Interviewer: The target is the Lcl C-terminal domain-containing protein from Moraxellaceae.

Target sequence: MKKLLLLSIAGLMSFSSFADEQVCHPTVQATTPDSRFEILGDGSEVKDTKTNLIWQRCSIGQTWDKTAKTCQGSPKTFASWKEALTETHKLGNGYRLPNVKELQSIVEYKCRPFINKKIFVGYDGDVTDWYFSSTPDVRDNNVFSVNFDKSTTRSVGKLDITNTARAVRSAK

Starting minibinder: MPFTYERLLQLAQEDPDAAVEYIREHLAEAGEKFGDDNLDELDDIELHNKVSEFIEYVWDEEPGL

The predicted pose of the binder on its target:
């Protein structure tokens, strides 16, 4: 009889219908809960009320879809750190490449990957986990980058090709 | 005040920079617990990575989601 088959199909459809692929630790408290962010305008920007920073929800290379409330396309991986600086500045309205402390401020320890994917809906770990900062490593000719799969910060080459970017501006 | 993993987790959840500061205030004890004798040579970015490693340790102790 078809009852068992219907339960199996419904179970598969229910499992496959969850959009959030994050696994969340049961007892670690959210460091960037949804309530920390104020969604602005057409939904493409968020204000972080803890830092007074305004973030693009999409990574550079993606396009905001205000109807679907999602980012279309893939994050751009840059040929260089200079390109990341240029492309974030090109957005205008005070947007720039975040410094390393600003990037670290949006790391989420409760869920993996370590970023709030409900807020930063453009995050795509299948493309890259690495985000360039504007902070040079003064000990060498490198720059700092944050990995949201590991929540770690590393010194990377200015010509490293595995990084994308998320633009930020001050809410002044 | 003794260094504890409970306090480190509490601070990391509230403000990762406060967690880094807590490690700096307790370098000897933190070094013993982490098994790292060179914590005093680390800058703030490197200590932030120690906080990240500690969060990974907390995740490894989870009984299974």
């Amino acid at each position: 009889m078809k009852k068992l088959l219907l339960l199996s199909i419904a179970g598969l459809m229910s499992f496959s219908s969850f959009a959030d692929e994050q696994v969340c630790h049961p007892t670690v408290q959210a460091t960037t809960p949804d309530s920390r962010f104020e969604i602005l305008g057409d939904g493409s920007e968020v204000k972080d009320t803890k830092t007074n920073l305004i973030w693009q929800r999409c990574s550079i290379g993606q396009t905001w879809d205000k109807t679907a409330k999602t980012c279309q396309g893939s994050p751009k991986t840059f040929a260089s750190w200079k390109e990341a600086l240029t492309e974030t500045h090109k957005l205008g309205n005070g947007y720039r490449l975040p410094n390393v402390k600003e990037l670290q401020s949006i790391v989420e320890y409760k869920c993996r990957p370590f970023i709030n994917k409900k807020i930063f809906v453009g995050y795509d770990g299948d493309v890259t986990d690495w985000y360039f900062s504007s902070t040079p490593d003064v000990r060498d000719n490198n720059v700092f980058s944050v990995n949201f799969d590991k929540s770690t910060t590393r010194s990377v080459g200015k010509l490293d090709i595995t990084n994308t970017a998320r633009a930020v501006r001050s809410a002044k | 005040m003794p260094f504890t993993y409970e306090r480190l987790l509490q601070l990391a959840q509230e403000d990762p920079d406060a967690a880094v500061e807590y490690i700096r205030e307790h370098l000897a004890e933190a070094g013993e617990k982490f098994g790292d004798d060179n914590l005093d040579e680390l800058d703030d970015i490197e200590l932030h990575n120690k906080v990240s490693e500690f969060i990974e340790y907390v995740w490894d102790e989870e009984p299974g989601l």

Designer: All structures and binding changes here are computed predictions, with no measurement to confirm them.

Interviewer: The first round changes the binder's leucine 9 to phenylalanine. Leu9, in the first helix, grazes target Val28. Hypothetically, is binding worse or better?

Designer: Worse, by prediction. The ring packs on Val28, while binder Glu62 loses target Pro26. These contacts don't clearly explain the decline.

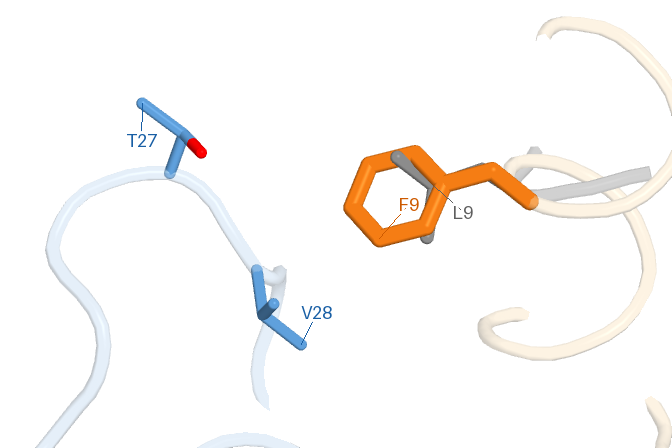
Leucine 9 to phenylalanine near target Thr27 and Val28, with the old side chain gray, the new one orange and target residues blue. Only one of the repeated predictions is pictured each time, with dashes for its possible hydrogen bonds; the text follows the consensus of the predictions, so the two can differ.

Interviewer: Next is asparagine 49 to tyrosine, in the fourth helix. Asn49 packs on target Thr152 and hydrogen-bonds to the Thr153 backbone. How would you characterise the outcome?

Designer: Predicted binding is severely impaired, and no reliable complex emerges. A bulky ring probably cannot reproduce the small amide's bond to that strand.

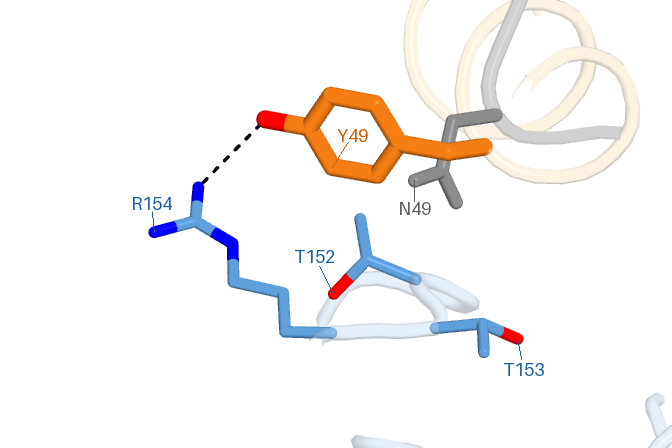
Asparagine 49 to tyrosine, with target Thr152, Thr153 and Arg154.

Interviewer: Aspartate 43 to asparagine alters a loop residue that forms a salt bridge with target Arg139. Tighter or looser?

Designer: Neither, really, in the prediction. The neutral amide hardly reaches Arg139, so the bridge seems dispensable. The starting design remains the current lead.

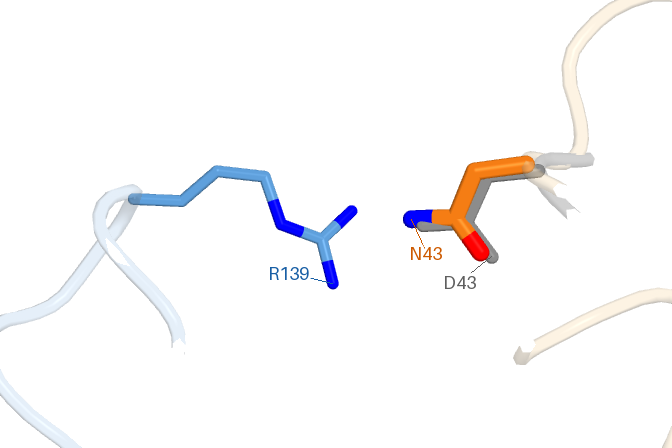
Aspartate 43 to asparagine, with target Arg139.

Interviewer: Now glutamine 13 to lysine with tryptophan 59 to phenylalanine. Gln13 packs on target Val28 and Gln29, bonding to the latter's backbone. Trp59 lies against target Val23 to His25, Lys110 to Arg112 and Phe114, and bonds to the Tyr109 backbone. Worse or better?

Designer: Much worse, as computed, with no dependable placement. Phenylalanine is smaller and lacks the indole's hydrogen-bond donor, which may matter, but the lysine could share the blame.

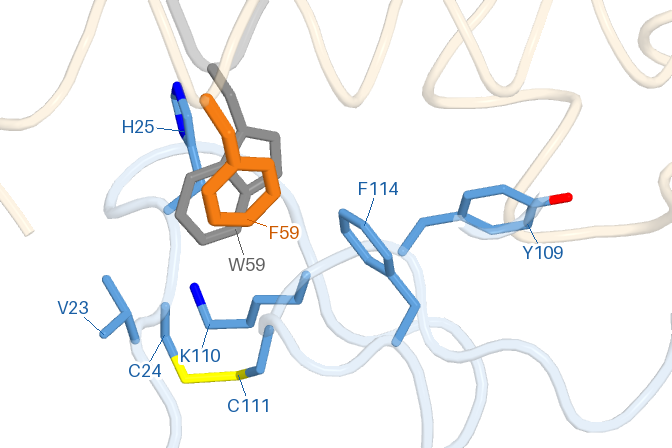
Tryptophan 59 to phenylalanine, with target Val23 to His25, Tyr109 to Cys111 and Phe114.

Interviewer: Take alanine 12 to tyrosine, aspartate 15 to threonine and asparagine 49 to threonine. Ala12 packs on target Tyr109, Asp15 brushes target Lys50, and Asn49 holds the Thr153 backbone. What is the outcome?

Designer: Greatly impaired predicted binding, and the binder's position is uncertain. Losing Asn49 is a plausible cause, though no edit is isolated here.

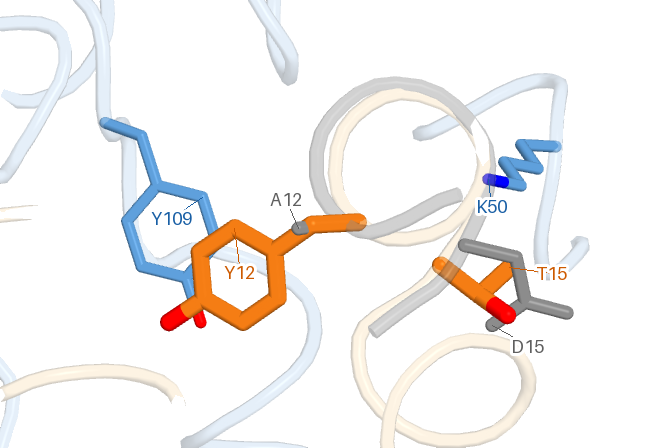
Alanine 12 to tyrosine and aspartate 15 to threonine, overlaid on the earlier design's pose, with target Lys50 and Tyr109.

Interviewer: Glutamate 56 to glutamine, in the fourth helix, replaces a salt-bridge partner of target Arg112. Tighter or looser?

Designer: Predicted tighter, making this the current lead. Gln56 gives up the bridge and packs on target Phe114. A neutral amide probably sits more comfortably against that ring than a charge does.

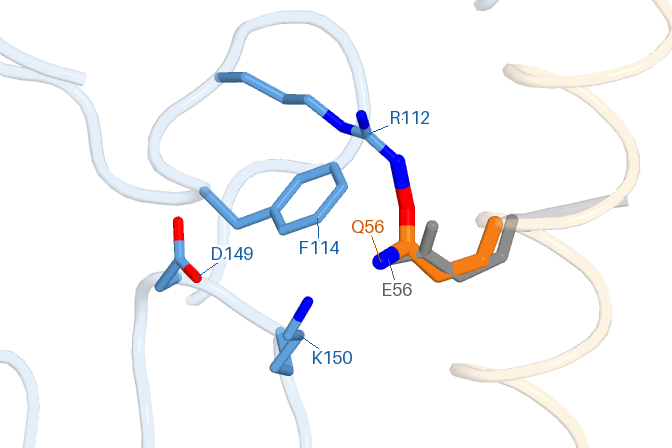
Glutamate 56 to glutamine, with target Arg112, Phe114, Asp149 and Lys150.

Interviewer: Then leucine 42 to phenylalanine with isoleucine 55 to methionine. Leu42 is a loop residue with no lasting target contact, and Ile55 packs on target Tyr109 and Phe114. Would binding be worse or better?

Designer: Better, the prediction says, and both edits are kept. Met55 packs on target Val28 and Tyr109, and binder Ser52 gains a hydrogen bond to Tyr109. Flexible methionine may fit this hydrophobic patch more easily, though Phe42, still off the interface, could help indirectly.

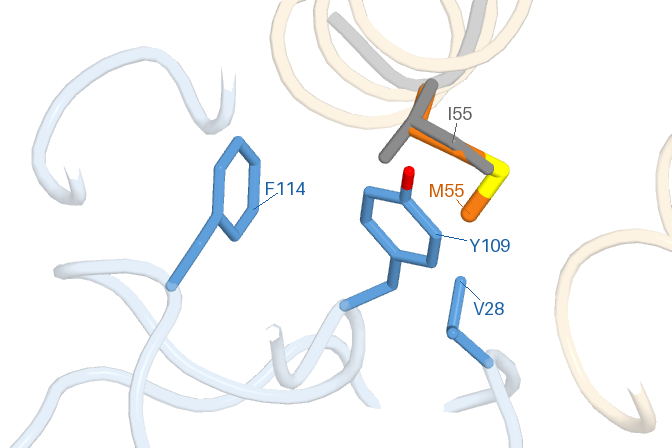
Isoleucine 55 to methionine, with target Val28, Tyr109 and Phe114.

Interviewer: Consider alanine 12 to leucine, aspartate 17 to phenylalanine and aspartate 60 to glutamate. Ala12 now skims target Thr31 and Tyr109, Asp17 pairs with target Lys101, and Asp60 has no stable partner. How does binding fare?

Designer: It is predicted to be impaired. Leu12 packs on Tyr109, Phe17 trades the salt bridge for packing on target Lys101, Gln104 and Ser105, and Glu60 stays unengaged. Binder Gln13, Pro16 and Asn49 each lose a contact, so the added bulk may unsettle the fit.

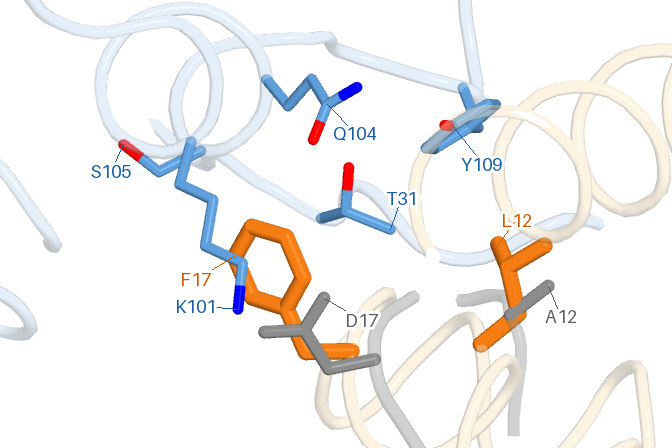
Aspartate 17 to phenylalanine and alanine 12 to leucine, with target Thr31, Lys101, Gln104, Ser105 and Tyr109.

Interviewer: What about glutamine 56 to glutamate? Gln56 now packs on target Phe114 and Lys150 and bonds to the Lys150 backbone. Tighter or looser?

Designer: Looser, as modelled. The Arg112 bridge returns at the expense of those contacts. Glutamate cannot donate a hydrogen bond, which supports a preference for a neutral side chain here.

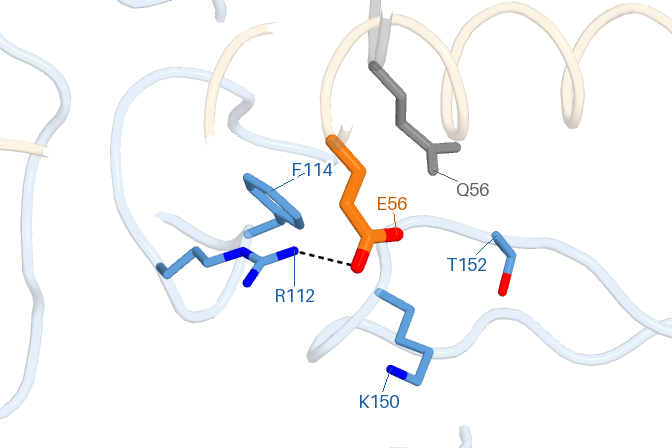
Glutamine 56 to glutamate, with target Arg112, Phe114, Lys150 and Thr152.

Interviewer: Aspartate 43 to asparagine comes up on the current lead, where Asp43 still pairs with target Arg139. Worse or better?

Designer: Neither, by prediction, so Asp43 stays. The bridge disappears again at little cost, perhaps because binder Glu46 also pairs with Arg139.

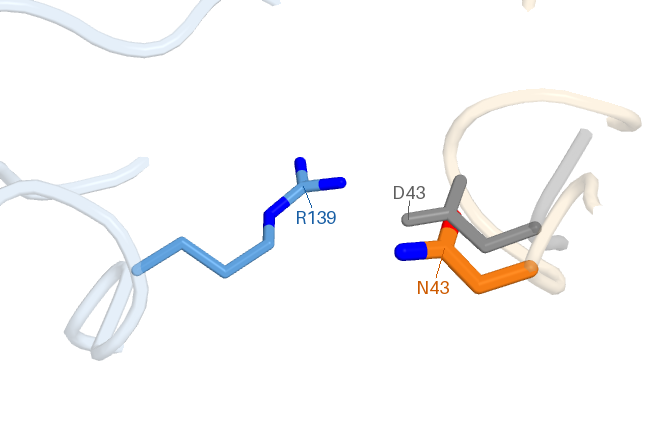
Aspartate 43 to asparagine, beside target Arg139.

Interviewer: Asparagine 49 to histidine changes the residue against target Thr152 and the Thr153 backbone. How would you describe the result?

Designer: Predicted binding is heavily impaired, with no trustworthy docking. Histidine can hydrogen-bond too, so the site appears to need asparagine's particular size and geometry.

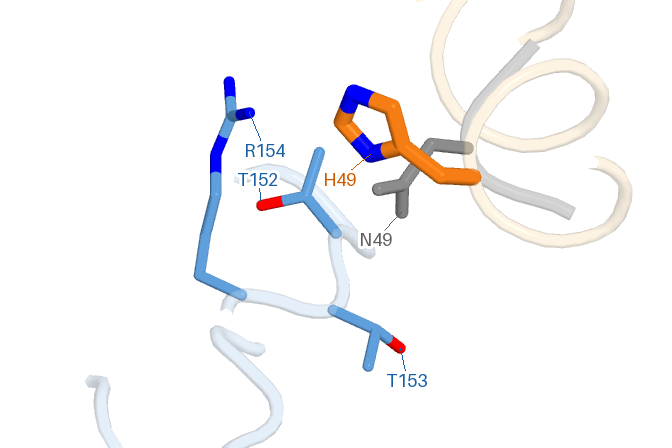
Asparagine 49 to histidine, with target Thr152, Thr153 and Arg154.

Interviewer: Now leucine 27 to proline, histidine 48 to arginine and glutamate 62 to arginine. His48 packs on target Gln104, while Leu27 and Glu62 have no consistent target contact. Tighter or looser?

Designer: Tighter in the prediction, and all three join the current lead. Arg48 keeps that packing and hydrogen-bonds to the Gln104 backbone and target Tyr109. Arg62 packs on target His25, and Pro27 stays clear. Binder Asp44 gains a bridge to target Lys101, and Trp59 shifts its backbone bond from Tyr109 to Lys110. Arginine's reach and donors at 48 may help, but the credit can't be divided.

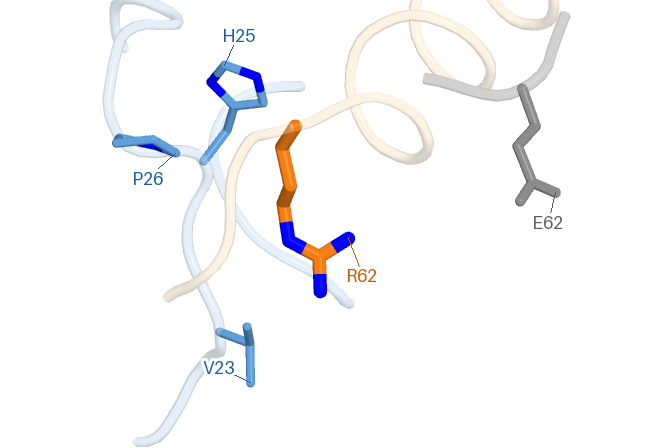
Glutamate 62 to arginine, with the old binder overlaid on the new pose, near target Val23, His25 and Pro26.

Interviewer: Next are isoleucine 45 to phenylalanine, glutamate 46 to aspartate and arginine 62 to aspartate. Ile45 packs on target Val100, Phe144 and Thr153, Glu46 bridges to Arg139, and Arg62 rests on His25. Hypothetically, worse or better?

Designer: Predicted worse. Phe45 loses Thr153, the shorter Asp46 scarcely reaches Arg139, and binder Asp44 loses its Lys101 bridge. Asp62 adds a hydrogen bond to His25, apparently too little to compensate.

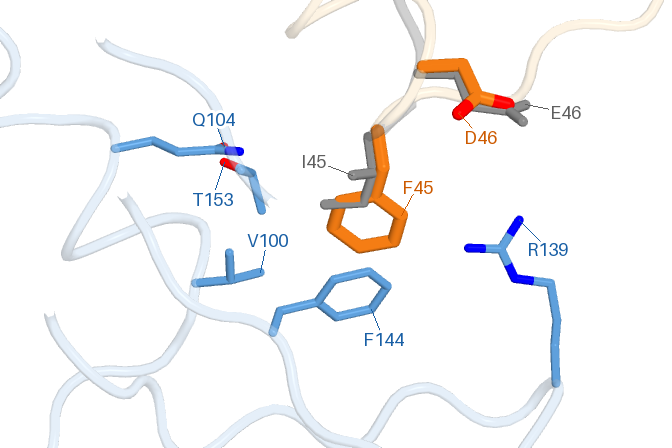
Isoleucine 45 to phenylalanine and glutamate 46 to aspartate, with target Val100, Gln104, Arg139, Phe144 and Thr153.

Interviewer: Glutamine 13 to phenylalanine comes with methionine 55 to threonine. Both old residues touch target Val28, with Gln13 also on Gln29 and Met55 on Tyr109. Characterise the outcome.

Designer: Sharply impaired, as computed, without a credible binding arrangement. Threonine may be too short to cover the patch, or phenylalanine too bulky at 13.

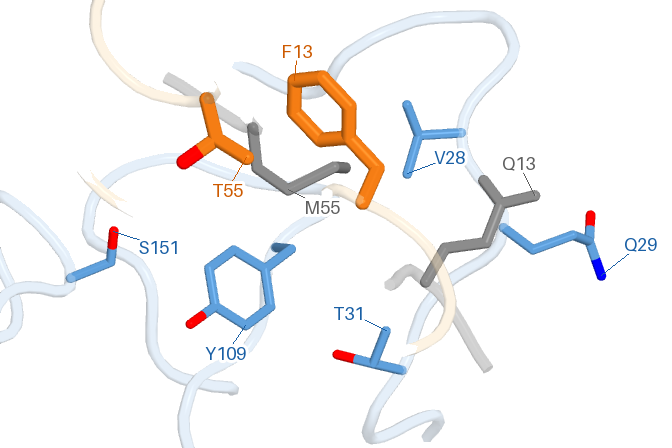
Glutamine 13 to phenylalanine and methionine 55 to threonine, with target Val28, Gln29, Thr31, Tyr109 and Ser151.

Interviewer: And glutamate 46 to arginine with arginine 48 to methionine? Glu46 pairs with target Arg139, and Arg48 bonds to target Gln104 and Tyr109. Tighter or looser?

Designer: Far looser, by prediction. Arg46 finds target Asp137 but puts a positive charge beside Arg139. Met48 still packs on Gln104 but loses both hydrogen bonds. Repulsion and lost bonds probably both contribute.

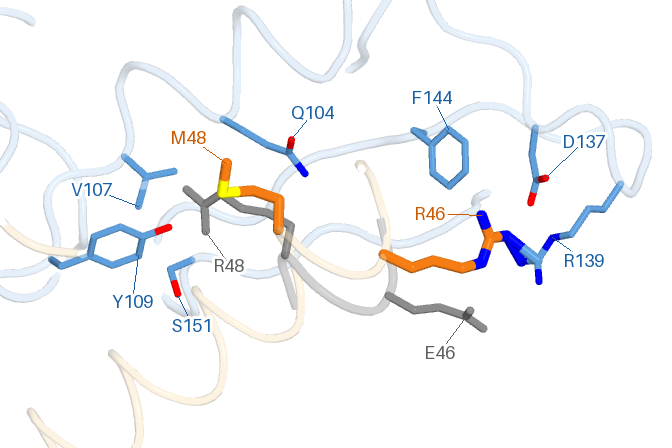
Arginine 48 to methionine and glutamate 46 to arginine, with target Gln104, Tyr109, Asp137 and Arg139.

Interviewer: Glutamine 13 to threonine shortens the residue on target Val28 and Gln29. Worse or better?

Designer: Neither, as modelled, and Gln13 stays. Thr13 retains only packing on Gln29, while binder Val51 picks up target Tyr109. Glutamine's backbone bond therefore looks nonessential.

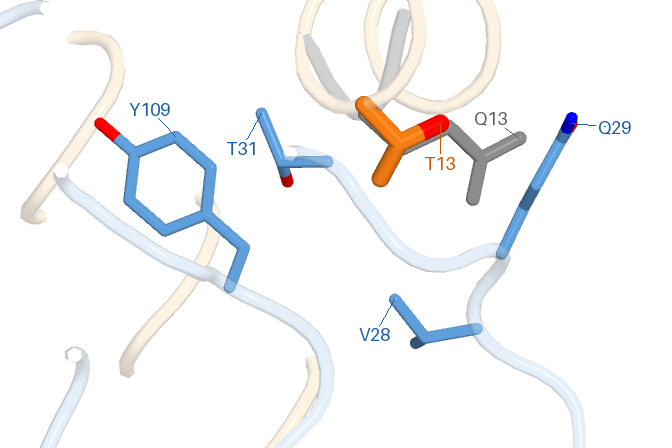
Glutamine 13 to threonine, with target Val28, Gln29, Thr31 and Tyr109.

Interviewer: Glutamine 56 to histidine alters the contact with target Phe114 and Lys150. What happens to binding?

Designer: It is predicted to be essentially unchanged, so Gln56 is retained. Histidine keeps the packing and the Lys150 backbone bond, and adds a bond to target Ser151. Another largely neutral donor seems to serve equally well.

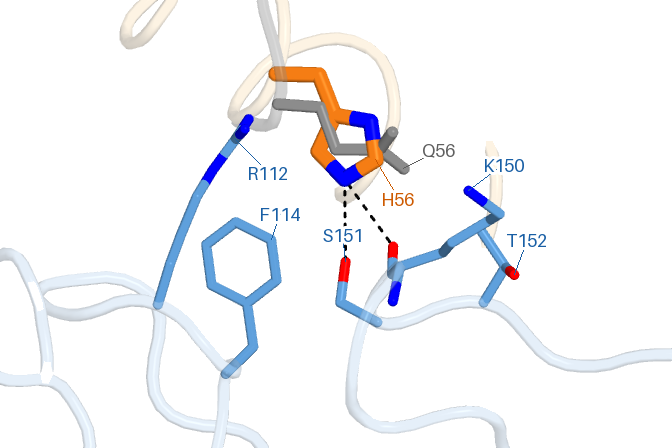
Glutamine 56 to histidine, with target Arg112, Phe114, Lys150, Ser151 and Thr152.

Interviewer: Take asparagine 49 to tyrosine, valine 51 to isoleucine and valine 58 to leucine. Asn49 holds target Thr152 and Thr153, Val51 grazes target Tyr109, and Val58 brushes target His25 and Val28. Tighter or looser?

Designer: Much looser in the prediction, with no convincing complex. Tyr49 did the same alone, so this says little about the valines.

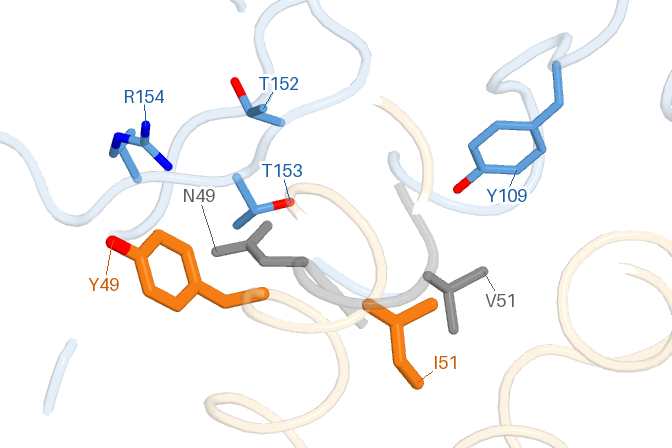
Asparagine 49 to tyrosine and valine 51 to isoleucine, with target Tyr109, Thr152, Thr153 and Arg154.

Interviewer: Which design is best overall?

Designer: The one carrying Pro27, Phe42, Arg48, Met55, Gln56 and Arg62. Its predicted binding is far better than the start's, and its interface is modelled with confidence.

Final sequence: MPFTYERLLQLAQEDPDAAVEYIREHPAEAGEKFGDDNLDEFDDIELRNKVSEFMQYVWDERPGL

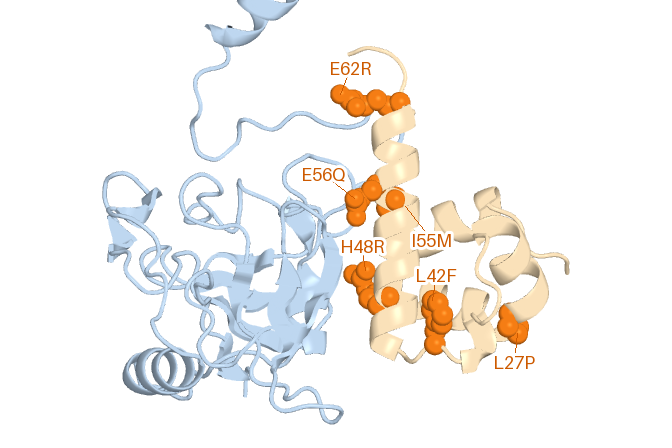
The final complex, with the target pale blue, the binder pale orange and side chains that differ from the start as orange spheres.

Interviewer: What does this target want from a binder?

Designer: The predictions favor an interface carried by the binder's fourth helix. The clearest preferences are asparagine at 49, against the target's Thr153 backbone, and a neutral donor at 56, glutamine or histidine, beside target Phe114 and Lys150.

Grouped edits give less certain support to isoleucine at 45 on target Val100 and Phe144, glutamate at 46 facing Arg139, arginine at 48 bonding to Gln104 and Tyr109, methionine at 55 across Val28 and Tyr109, and tryptophan at 59 between His25 and Phe114. Binder position 43 tolerates asparagine, and 13 tolerates threonine.

The predictions argue against replacing Asn49, putting glutamate at 56 or phenylalanine at 9, and probably against a positive charge facing target Arg139.